A nanobody against a bacterial DUF4143 domain

The binder covers a surface of a bacterial DUF4143 domain-containing protein where helices meet the strand at the end of the chain, mixing hydrophobic side chains with charged ones. All structures and outcomes here come from computation, and none has been measured.

Target sequence: MNLSQRSVLRLREEGYLVENVEKYNAFTKRRNDLFGVIDLLAIGPKETVAVQVTSKGNMSSRIKKIEESENLPLMLGAGWRILVHGWFKEKNRWQVKEFEF

Starting nanobody: QVQLVESGGGVVQTGDSLMLSCTVSGHTVSELDSGWFRQTPRKQREFVAAIIVEYDVTIYGNSVKGRFTVSRDNAKNMVYLRMNSLKPEDTAVYFCAVPREDAVGFIRESDIAYWGQGTQVTVSS

Modelled complex:
């Protein structure tokens, strides 16, 4: 199970309708995040949550990338919650660290 | 038991610079996420800037990005907000803030456990 699938299951357990919005371009062999920063879109009764999924070790660089994105102000202004999920193993069990803009 | 005391507020002209200081007591600032909010009359407190220690990241509100800089001095246990190119819309009470230990975010008022009493900044035309 990859890290994005772990976040999908967690968000669905919390009651969200979740879709992976990251697109793979087979021609360039690159993954494209929605608006440059979003892997998952999660819809709840009263909110939209956009999630970037990474490892805990990559959280710092990913948070910096999102903070610097020219698209972040518009997403927050539209009322979106923007989260980073940092997955890691501790004593052979998967854990997640969260950061919210 | 963290205590926060702001200083450095005052009346300045449009285009001026000003530095706010926050003296932190009861915890080491090098281990503590901290930042600044501001409030005008009739509005909720607005996020201004924060230092996130774990990730070594500074985060800025959209209206101040590029003009304001948050920093800290670990030896003096202080947090600073340098405000450049001030505008009348920057007029507000500025609060030093520290988030709840269990908070996953730092930019919402509900994430904050400790507030200073605030320092007034007034930017004249």
């Amino acid at each position: 199970m990859n890290l994005s699938q772990r976040s999908v299951l967690r968000l669905r357990e919390e009651g969200y309708l979740v879709e992976n919005v990251e697109k793979y371009n087979a021609f360039t062999k690159r993954r494209n995040d929605l608006f440059g920063v979003i892997d998952l879109l999660a819809i709840g009764p009263k909110e939209t949550v956009a999630v970037q999924v990474t490892s805990k070790g990559n959280m710092s660089s990913r948070i910096k990338k999102i903070e610097e994105s020219e698209n972040l102000p518009l997403m927050l202004g539209a009322g979106w919650r923007i989260l980073v999920h940092g997955w890691f193993k501790e004593k052979n069990r998967w854990q997640v660290k969260e950061f919210e803009f | 038991q963290v205590q926060l005391v702001e200083s450095g507020g005052g009346v300045v002209q449009t285009g001026d610079s000003l530095m706010l200081s926050c003296t932190v007591s009861g915890h080491t600032v090098s281990e503590l996420d901290s930042g600044w909010f501001r409030q005008t009359p009739r509005k909720q407190r607005e996020f201004v800037a924060a230092i996130i220690v774990e990730y070594d990241v500074t985060i800025y509100g959209n209206s101040v990005k590029g003009r304001f800089t948050v920093s800290r001095d670990n030896a003096k246990n202080m947090v600073y907000l340098r405000m450049n190119s001030l505008k009348p819309e920057d007029t507000a009470v500025y609060f030093c803030a520290v988030p709840r230990e269990d908070a996953v975010g730092f930019i919402r008022e509900s994430d904050i456990a400790y507030w200073g009493q605030g320092t007034q900044v007034t930017v004249s035309s």

Numbering runs sequentially along each chain, without an antibody scheme. At the start, the binder's CDR2 loop spans the target's helical Met59 to Glu67 and its strand residues Lys97 and Phe99. CDR3 follows the target from Glu98 to the terminal Phe101, while framework residues meet the target's Glu67 and Pro73. Each mutant changes the binder and is compared with the running best, initially this design.

1. What happens on changing phenylalanine 106 to proline in CDR3? The mutant ranks about the same and is not kept. Phe106 only grazes the target's Glu100, whereas proline rests on the target's Phe99. The binder's Val104 also gains packing on Glu100, but its Val57 loses the target's Ile63 and Lys64, so gains and losses may cancel.

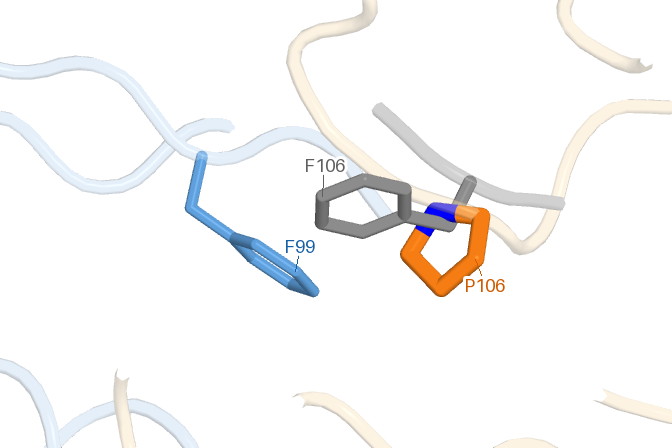
Phenylalanine 106 to proline beside the target's Phe99, with the old side chain gray, the new one orange and target residues blue. Here and below, any dashes link polar atoms that lie close in one sampled model; the text follows the consensus of the predictions, so the two can differ.

2. Does changing serine 34 to alanine in CDR1 matter? It is predicted to be harmless, with no gain either, and serine stays. Neither residue keeps contact with the target, so the hydroxyl appears dispensable.

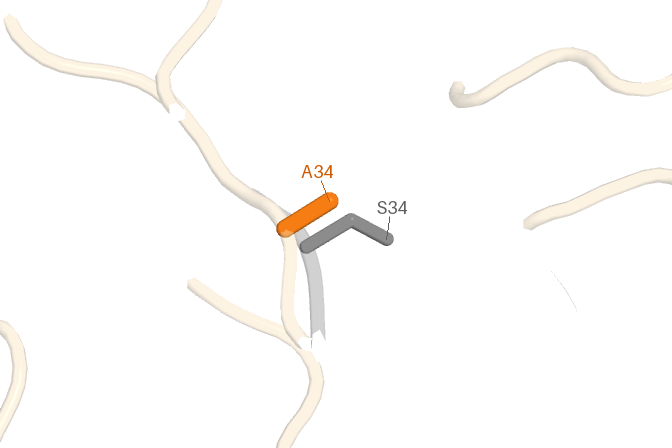
Serine 34 to alanine, with no target residue near enough to draw.

3. How does CDR2 fare with tyrosine 55 to aspartate and threonine 58 to histidine? The mutant ranks far worse. The binder's Tyr55 packs against the target's Met59, Ser60, Ile63 and Phe99 and hydrogen-bonds to Ser60 through a backbone group, while Thr58 just brushes the target's Glu67. The mutant cannot be placed reliably. A short acid seems ill suited to this largely hydrophobic patch, though histidine may share the blame.

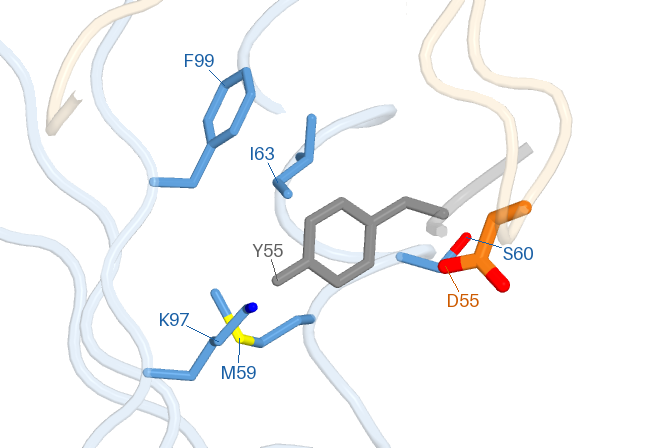
Tyrosine 55 to aspartate, laid onto the earlier pose near the target's Met59, Ser60, Ile63 and Phe99.

4. What about isoleucine 52 to tyrosine in CDR2, with arginine 108 to histidine in CDR3? The calculation strongly disfavors the pair. Ile52 lies against the target's Phe99 and Arg108 forms a salt bridge with the target's Glu100, but the mutant's position is uncertain. Tyrosine could crowd Phe99, and histidine is shorter than arginine and mostly uncharged. Either could be responsible.

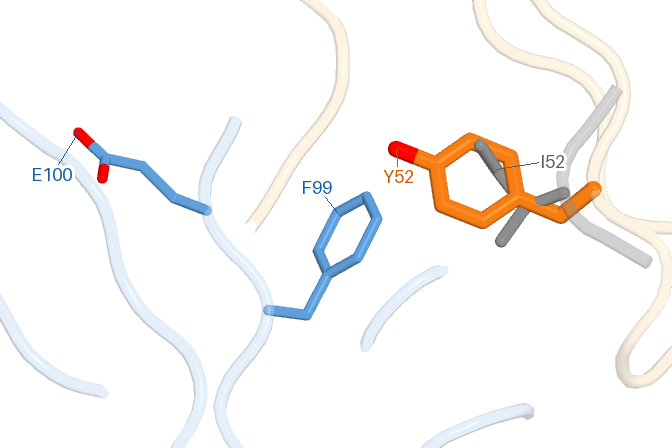
Isoleucine 52 to tyrosine, overlaid on the earlier pose by the target's Phe99 and Glu100.

5. What follows from changing proline 99 to isoleucine in the binder's CDR3? The mutant is predicted to bind far worse, and no dependable arrangement emerges. This proline has no lasting target contact, so contacts do not explain the result. Its ring restricts the backbone and may help shape the loop.

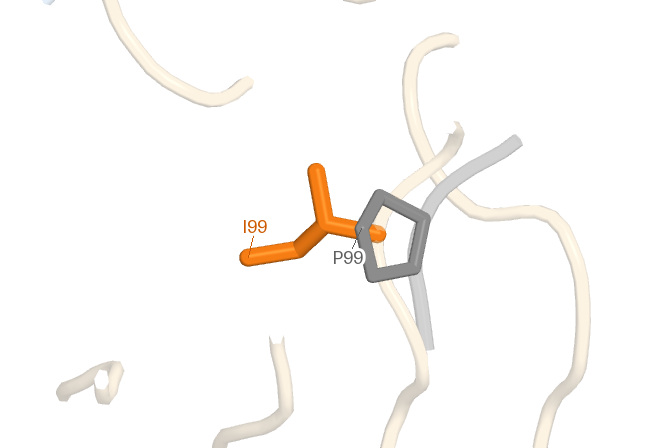
Proline 99 to isoleucine on the earlier pose, with no target residue close enough to show.

6. What does arginine 108 to alanine do by itself? It is expected to hurt. Alanine cannot make the salt bridge to the target's Glu100, and the model becomes unsure where the binder sits. This single change suggests that the long, positive side chain contributes in the starting design.

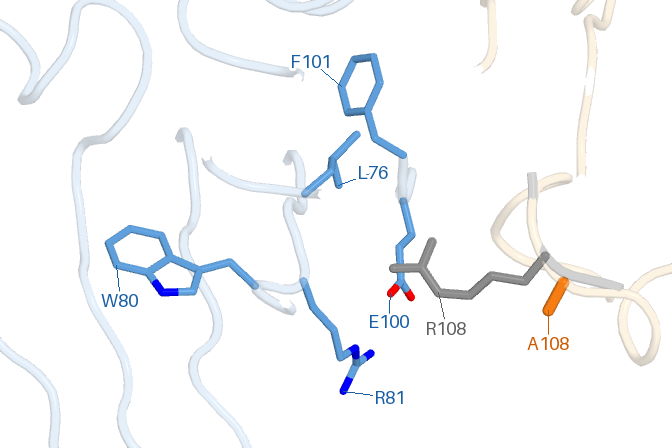
Arginine 108 to alanine near the target's Arg81, Glu100 and Phe101.

7. And glutamate 54 to aspartate in CDR2? This mutant ranks worse. Glu54 forms a salt bridge with the target's Lys97, while the aspartate version has no trustworthy placement. The charge is the same but the side chain is one carbon shorter, so reach probably matters.

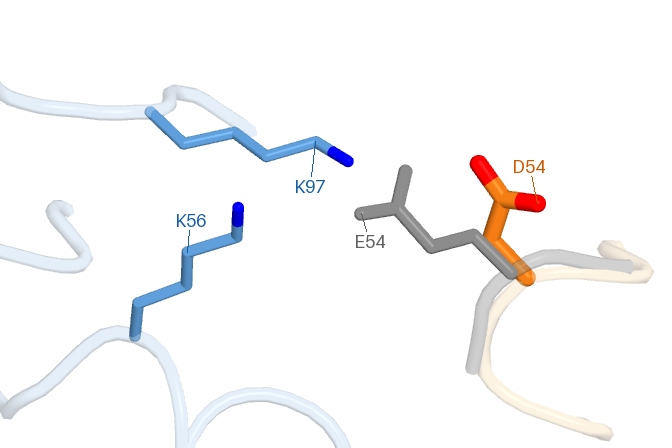
Glutamate 54 to aspartate beside the target's Lys56 and Lys97.

8. How do glutamate 54 to isoleucine and threonine 58 to arginine perform together? They are predicted to be very harmful, leaving the binding geometry unresolved. Isoleucine has no charge to pair with the target's Lys97, and arginine adds bulk where threonine scarcely meets the target's Glu67. Losing the salt bridge is a plausible cause, but arginine's share is unknown.

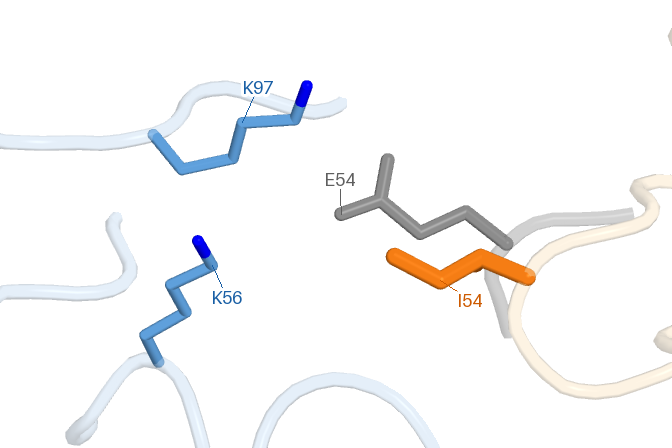
Glutamate 54 to isoleucine, superposed on the earlier pose near the target's Lys56 and Lys97.

9. What if tyrosine 55 to aspartate comes with threonine 58 to leucine? The result ranks far worse, with no credible model of the complex. As in mutant 3, the ring that covers the target's Met59, Ile63 and Phe99 is gone. A similar outcome with a different residue at binder position 58 casts suspicion on the shared aspartate, without isolating it.

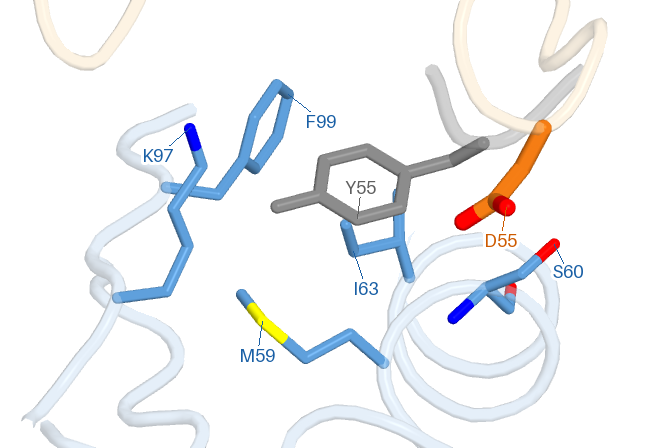
Tyrosine 55 to aspartate on the earlier pose, facing the target's Met59, Ile63 and Phe99.

10. How does the binder take tyrosine 55 to tryptophan plus arginine 108 to tryptophan? The mutant is heavily disfavored by the calculation, and its orientation is unclear. The larger ring at 55 may not fit among the target's Met59, Ile63 and Phe99. However, the salt bridge from 108 to the target's Glu100 also becomes impossible, so ring size cannot be judged separately.

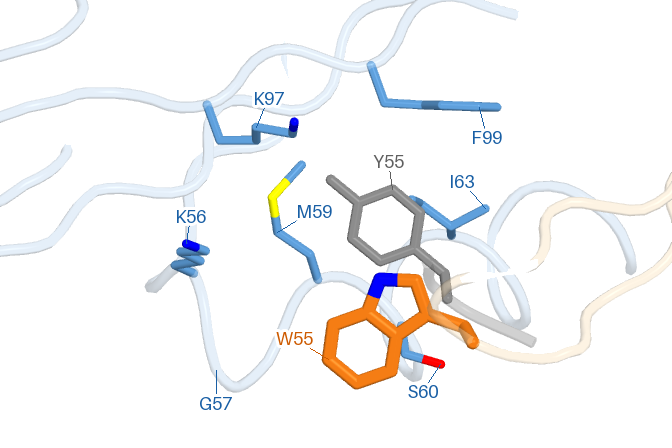
Tyrosine 55 to tryptophan, laid onto the earlier pose among the target's Met59, Ser60, Ile63 and Phe99.

11. What is the effect of valine 57 to isoleucine in CDR2? The mutant is predicted to bind worse. Valine nestles against the target's Ile63 and Lys64, but with isoleucine the placement is doubtful. The chemistry is nearly identical, which suggests little room for an extra carbon against this helix.

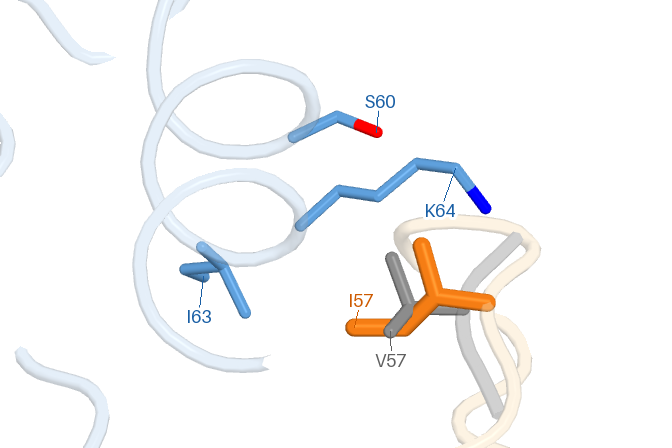
Valine 57 to isoleucine next to the target's Ser60, Ile63 and Lys64.

12. What comes of glycine 105 to aspartate in CDR3? It is expected to hurt badly. Glycine lightly touches the target's Glu100, and the mutant settles into no reliable position. Aspartate may repel that glutamate, or the loop may need a backbone shape that glycine adopts more easily.

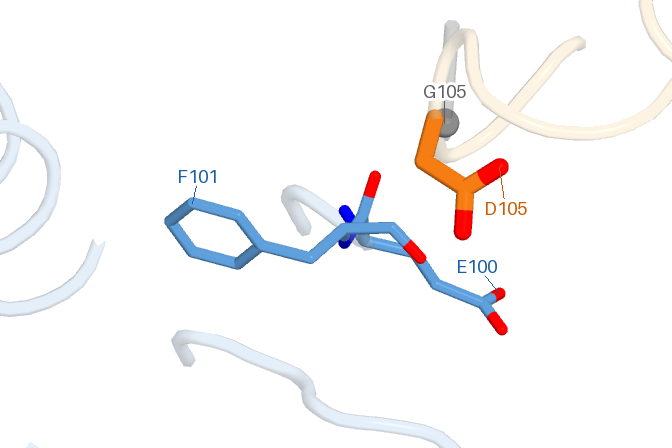
Glycine 105 to aspartate, overlaid on the earlier pose by the target's Glu100 and Phe101.

13. Where do tyrosine 55 to arginine and valine 104 to isoleucine lead? This pair ranks far worse, and its contacts cannot be trusted. Arginine replaces the ring on the target's hydrophobic patch with a flexible, charged chain. Isoleucine enlarges Val104, which packs on the target's Glu98 and makes a backbone-to-backbone hydrogen bond with its Glu100. Either site could be disturbed.

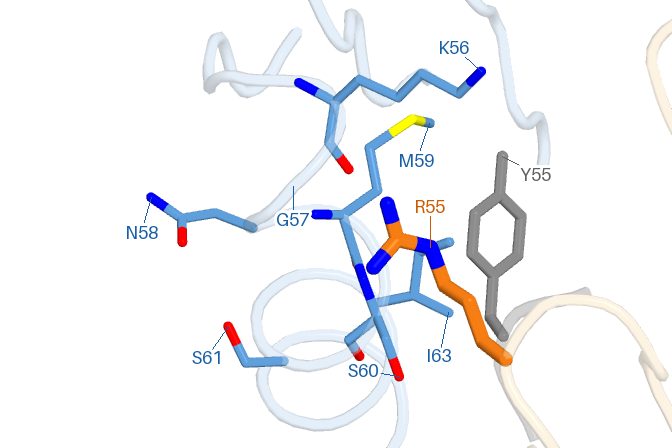
Tyrosine 55 to arginine on the earlier pose, near the target's Met59, Ser60 and Ile63.

14. What happens with isoleucine 107 to arginine and serine 110 to glutamate, both in CDR3? The mutant is predicted to bind far better and becomes the running best, carrying both changes forward. Ile107 packs only on the target's Phe101. Arginine keeps that contact, adds the target's Leu76 and forms a salt bridge with its Glu67. A long hydrocarbon stem with a positive tip suits such a mixed site. Position 110 has no steady target contact before or after, so arginine is the likelier contributor, though neither change is tested alone.

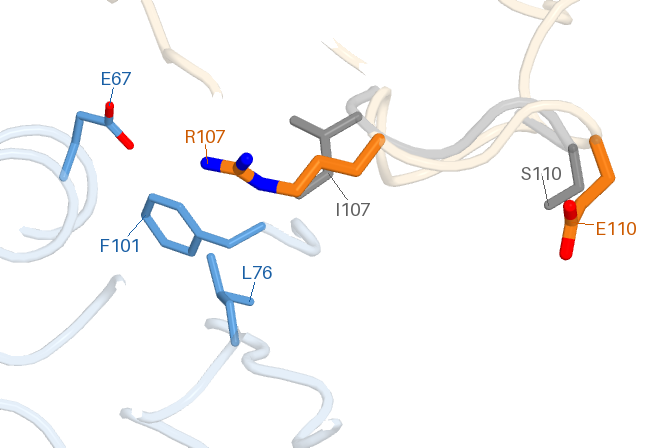
Isoleucine 107 to arginine and serine 110 to glutamate, with the target's Glu67, Leu76 and Phe101.

15. On this background, what do tyrosine 55 to glutamate and aspartate 56 to asparagine do? They rank far worse than the running best, with no well-defined complex. Glutamate trades aromatic packing on the target's Met59, Ile63 and Phe99 for a charge. Asparagine neutralizes a residue in marginal contact with the target's Lys64. The lost ring is the more obvious suspect, but both may count.

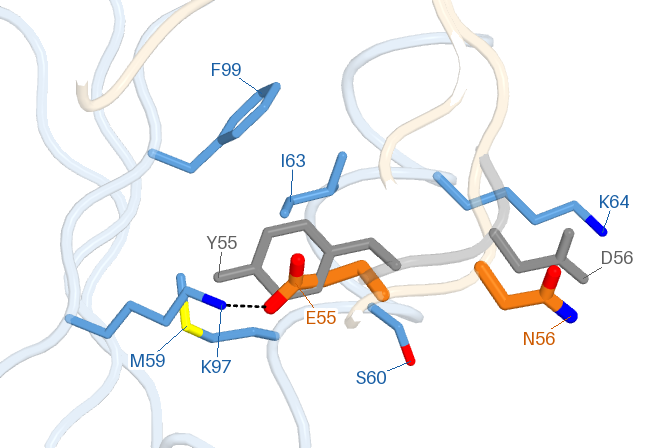
Tyrosine 55 to glutamate and aspartate 56 to asparagine near the target's Met59, Ile63, Lys64 and Phe99.

16. How about serine 34 to valine with valine 104 to glutamate? The calculation disfavors this mutant by a wide margin and cannot position it with confidence. Val104 lies along the target's Glu98 and Glu100, where another acid would probably be repelled. Ser34 has no stable target contact, but a branched valine could disturb the nanobody itself.

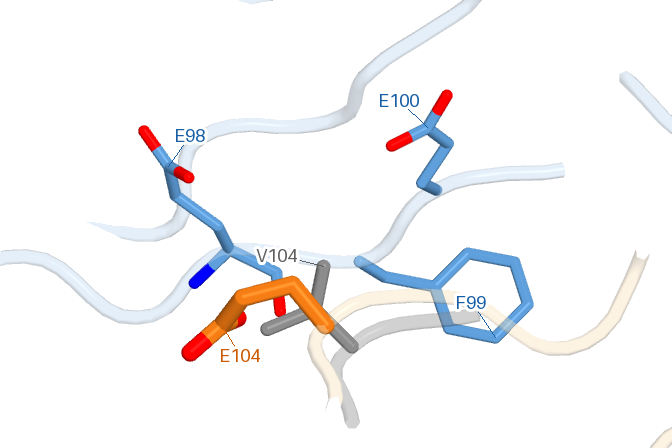
Valine 104 to glutamate beside the target's Glu98, Phe99 and Glu100.

17. What results from tyrosine 55 to methionine and arginine 107 to tryptophan? The combination is predicted to be very harmful, and the binder's placement is unsettled. Methionine is hydrophobic but lacks a flat ring to set against the target's Met59, Ile63 and Phe99. Tryptophan cannot reproduce arginine's salt bridge with the target's Glu67. Their effects cannot be separated.

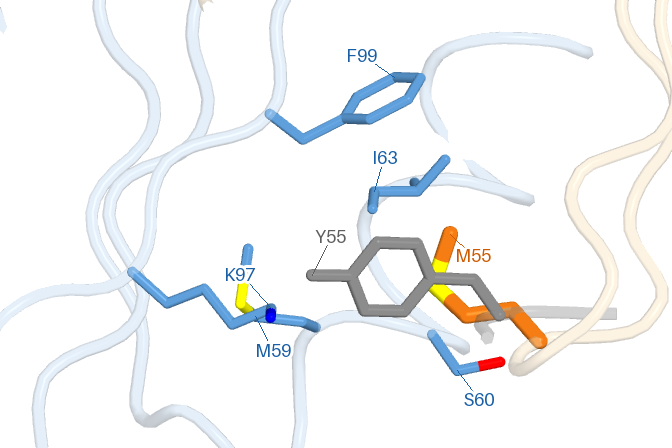
Tyrosine 55 to methionine, superposed on the earlier pose by the target's Met59, Ile63 and Phe99.

18. How does phenylalanine 106 to proline fare now that the binder has Arg107 and Glu110? It ranks better and joins the running best. Proline again swaps a glancing contact with the target's Glu100 for packing on its Phe99. This time the binder's Val57 keeps its contacts, and its Ile59 gains the target's Phe99 and Phe101. Proline may set the loop so that these hydrophobic groups gather more closely. The contrast with mutant 1 suggests that a change's value depends on its neighbors.

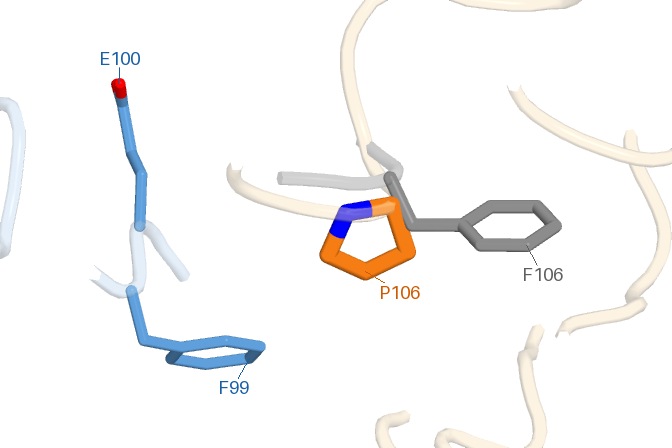
Phenylalanine 106 to proline with the target's Phe99 and Glu100.

19. What does tyrosine 55 to serine do alone? The mutant is predicted to bind far worse, and no convincing pose is found. Serine retains a hydroxyl but is too small to span the target's Met59, Ser60, Ile63 and Phe99. This isolates the position and supports the inference that tyrosine's ring anchors CDR2.

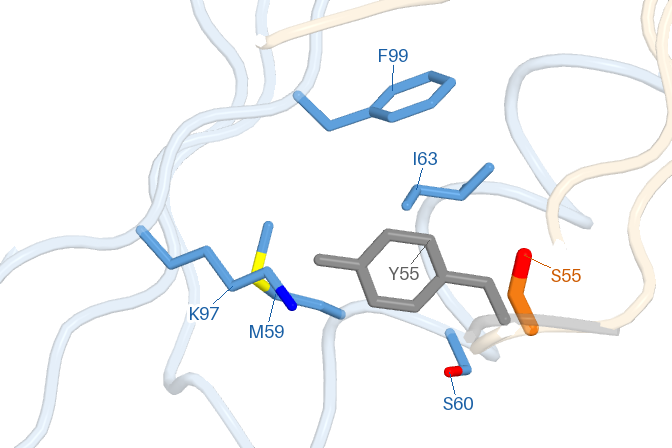
Tyrosine 55 to serine, laid onto the earlier pose near the target's Met59, Ser60, Ile63 and Phe99.

The overall best is mutant 18, with Pro106, Arg107 and Glu110. It ranks far better than the start, and its predicted interface is moderately confident.

Final nanobody: QVQLVESGGGVVQTGDSLMLSCTVSGHTVSELDSGWFRQTPRKQREFVAAIIVEYDVTIYGNSVKGRFTVSRDNAKNMVYLRMNSLKPEDTAVYFCAVPREDAVGPRREEDIAYWGQGTQVTVSS

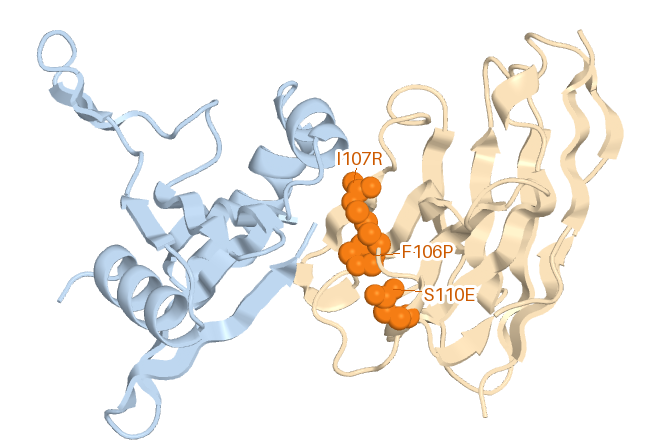
The final complex, with the target pale blue, the binder pale orange and the changed side chains as orange spheres.

In the final model, the binder's Arg107 retains only its packing on the target's Phe101, and its Arg108 sits near the target's like-charged Arg81 instead of pairing with Glu100. The earlier salt bridges from these arginines are therefore uncertain.

The predictions favor a binder that surrounds the target's Phe99 and nearby helix with closely fitted side chains: Tyr55 above all, along with Ile52, Val57, Ile59 and Pro106. They favor the reach of Glu54 toward the target's Lys97 and a small, neutral Val104 along the target's acidic strand. The framework's Tyr60 and Lys65 hold the target's Glu67 throughout the preferred models at start and finish, with Asn62 at the target's Pro73. In CDR3, the calculation prefers Arg107 together with Glu110, with Pro106 helping on that background, and it prefers arginine to alanine at 108. It argues against replacing the binder's Tyr55, shortening Glu54, enlarging Val57, giving up Pro99, or placing acids at 104 or 105 beside the target's glutamates.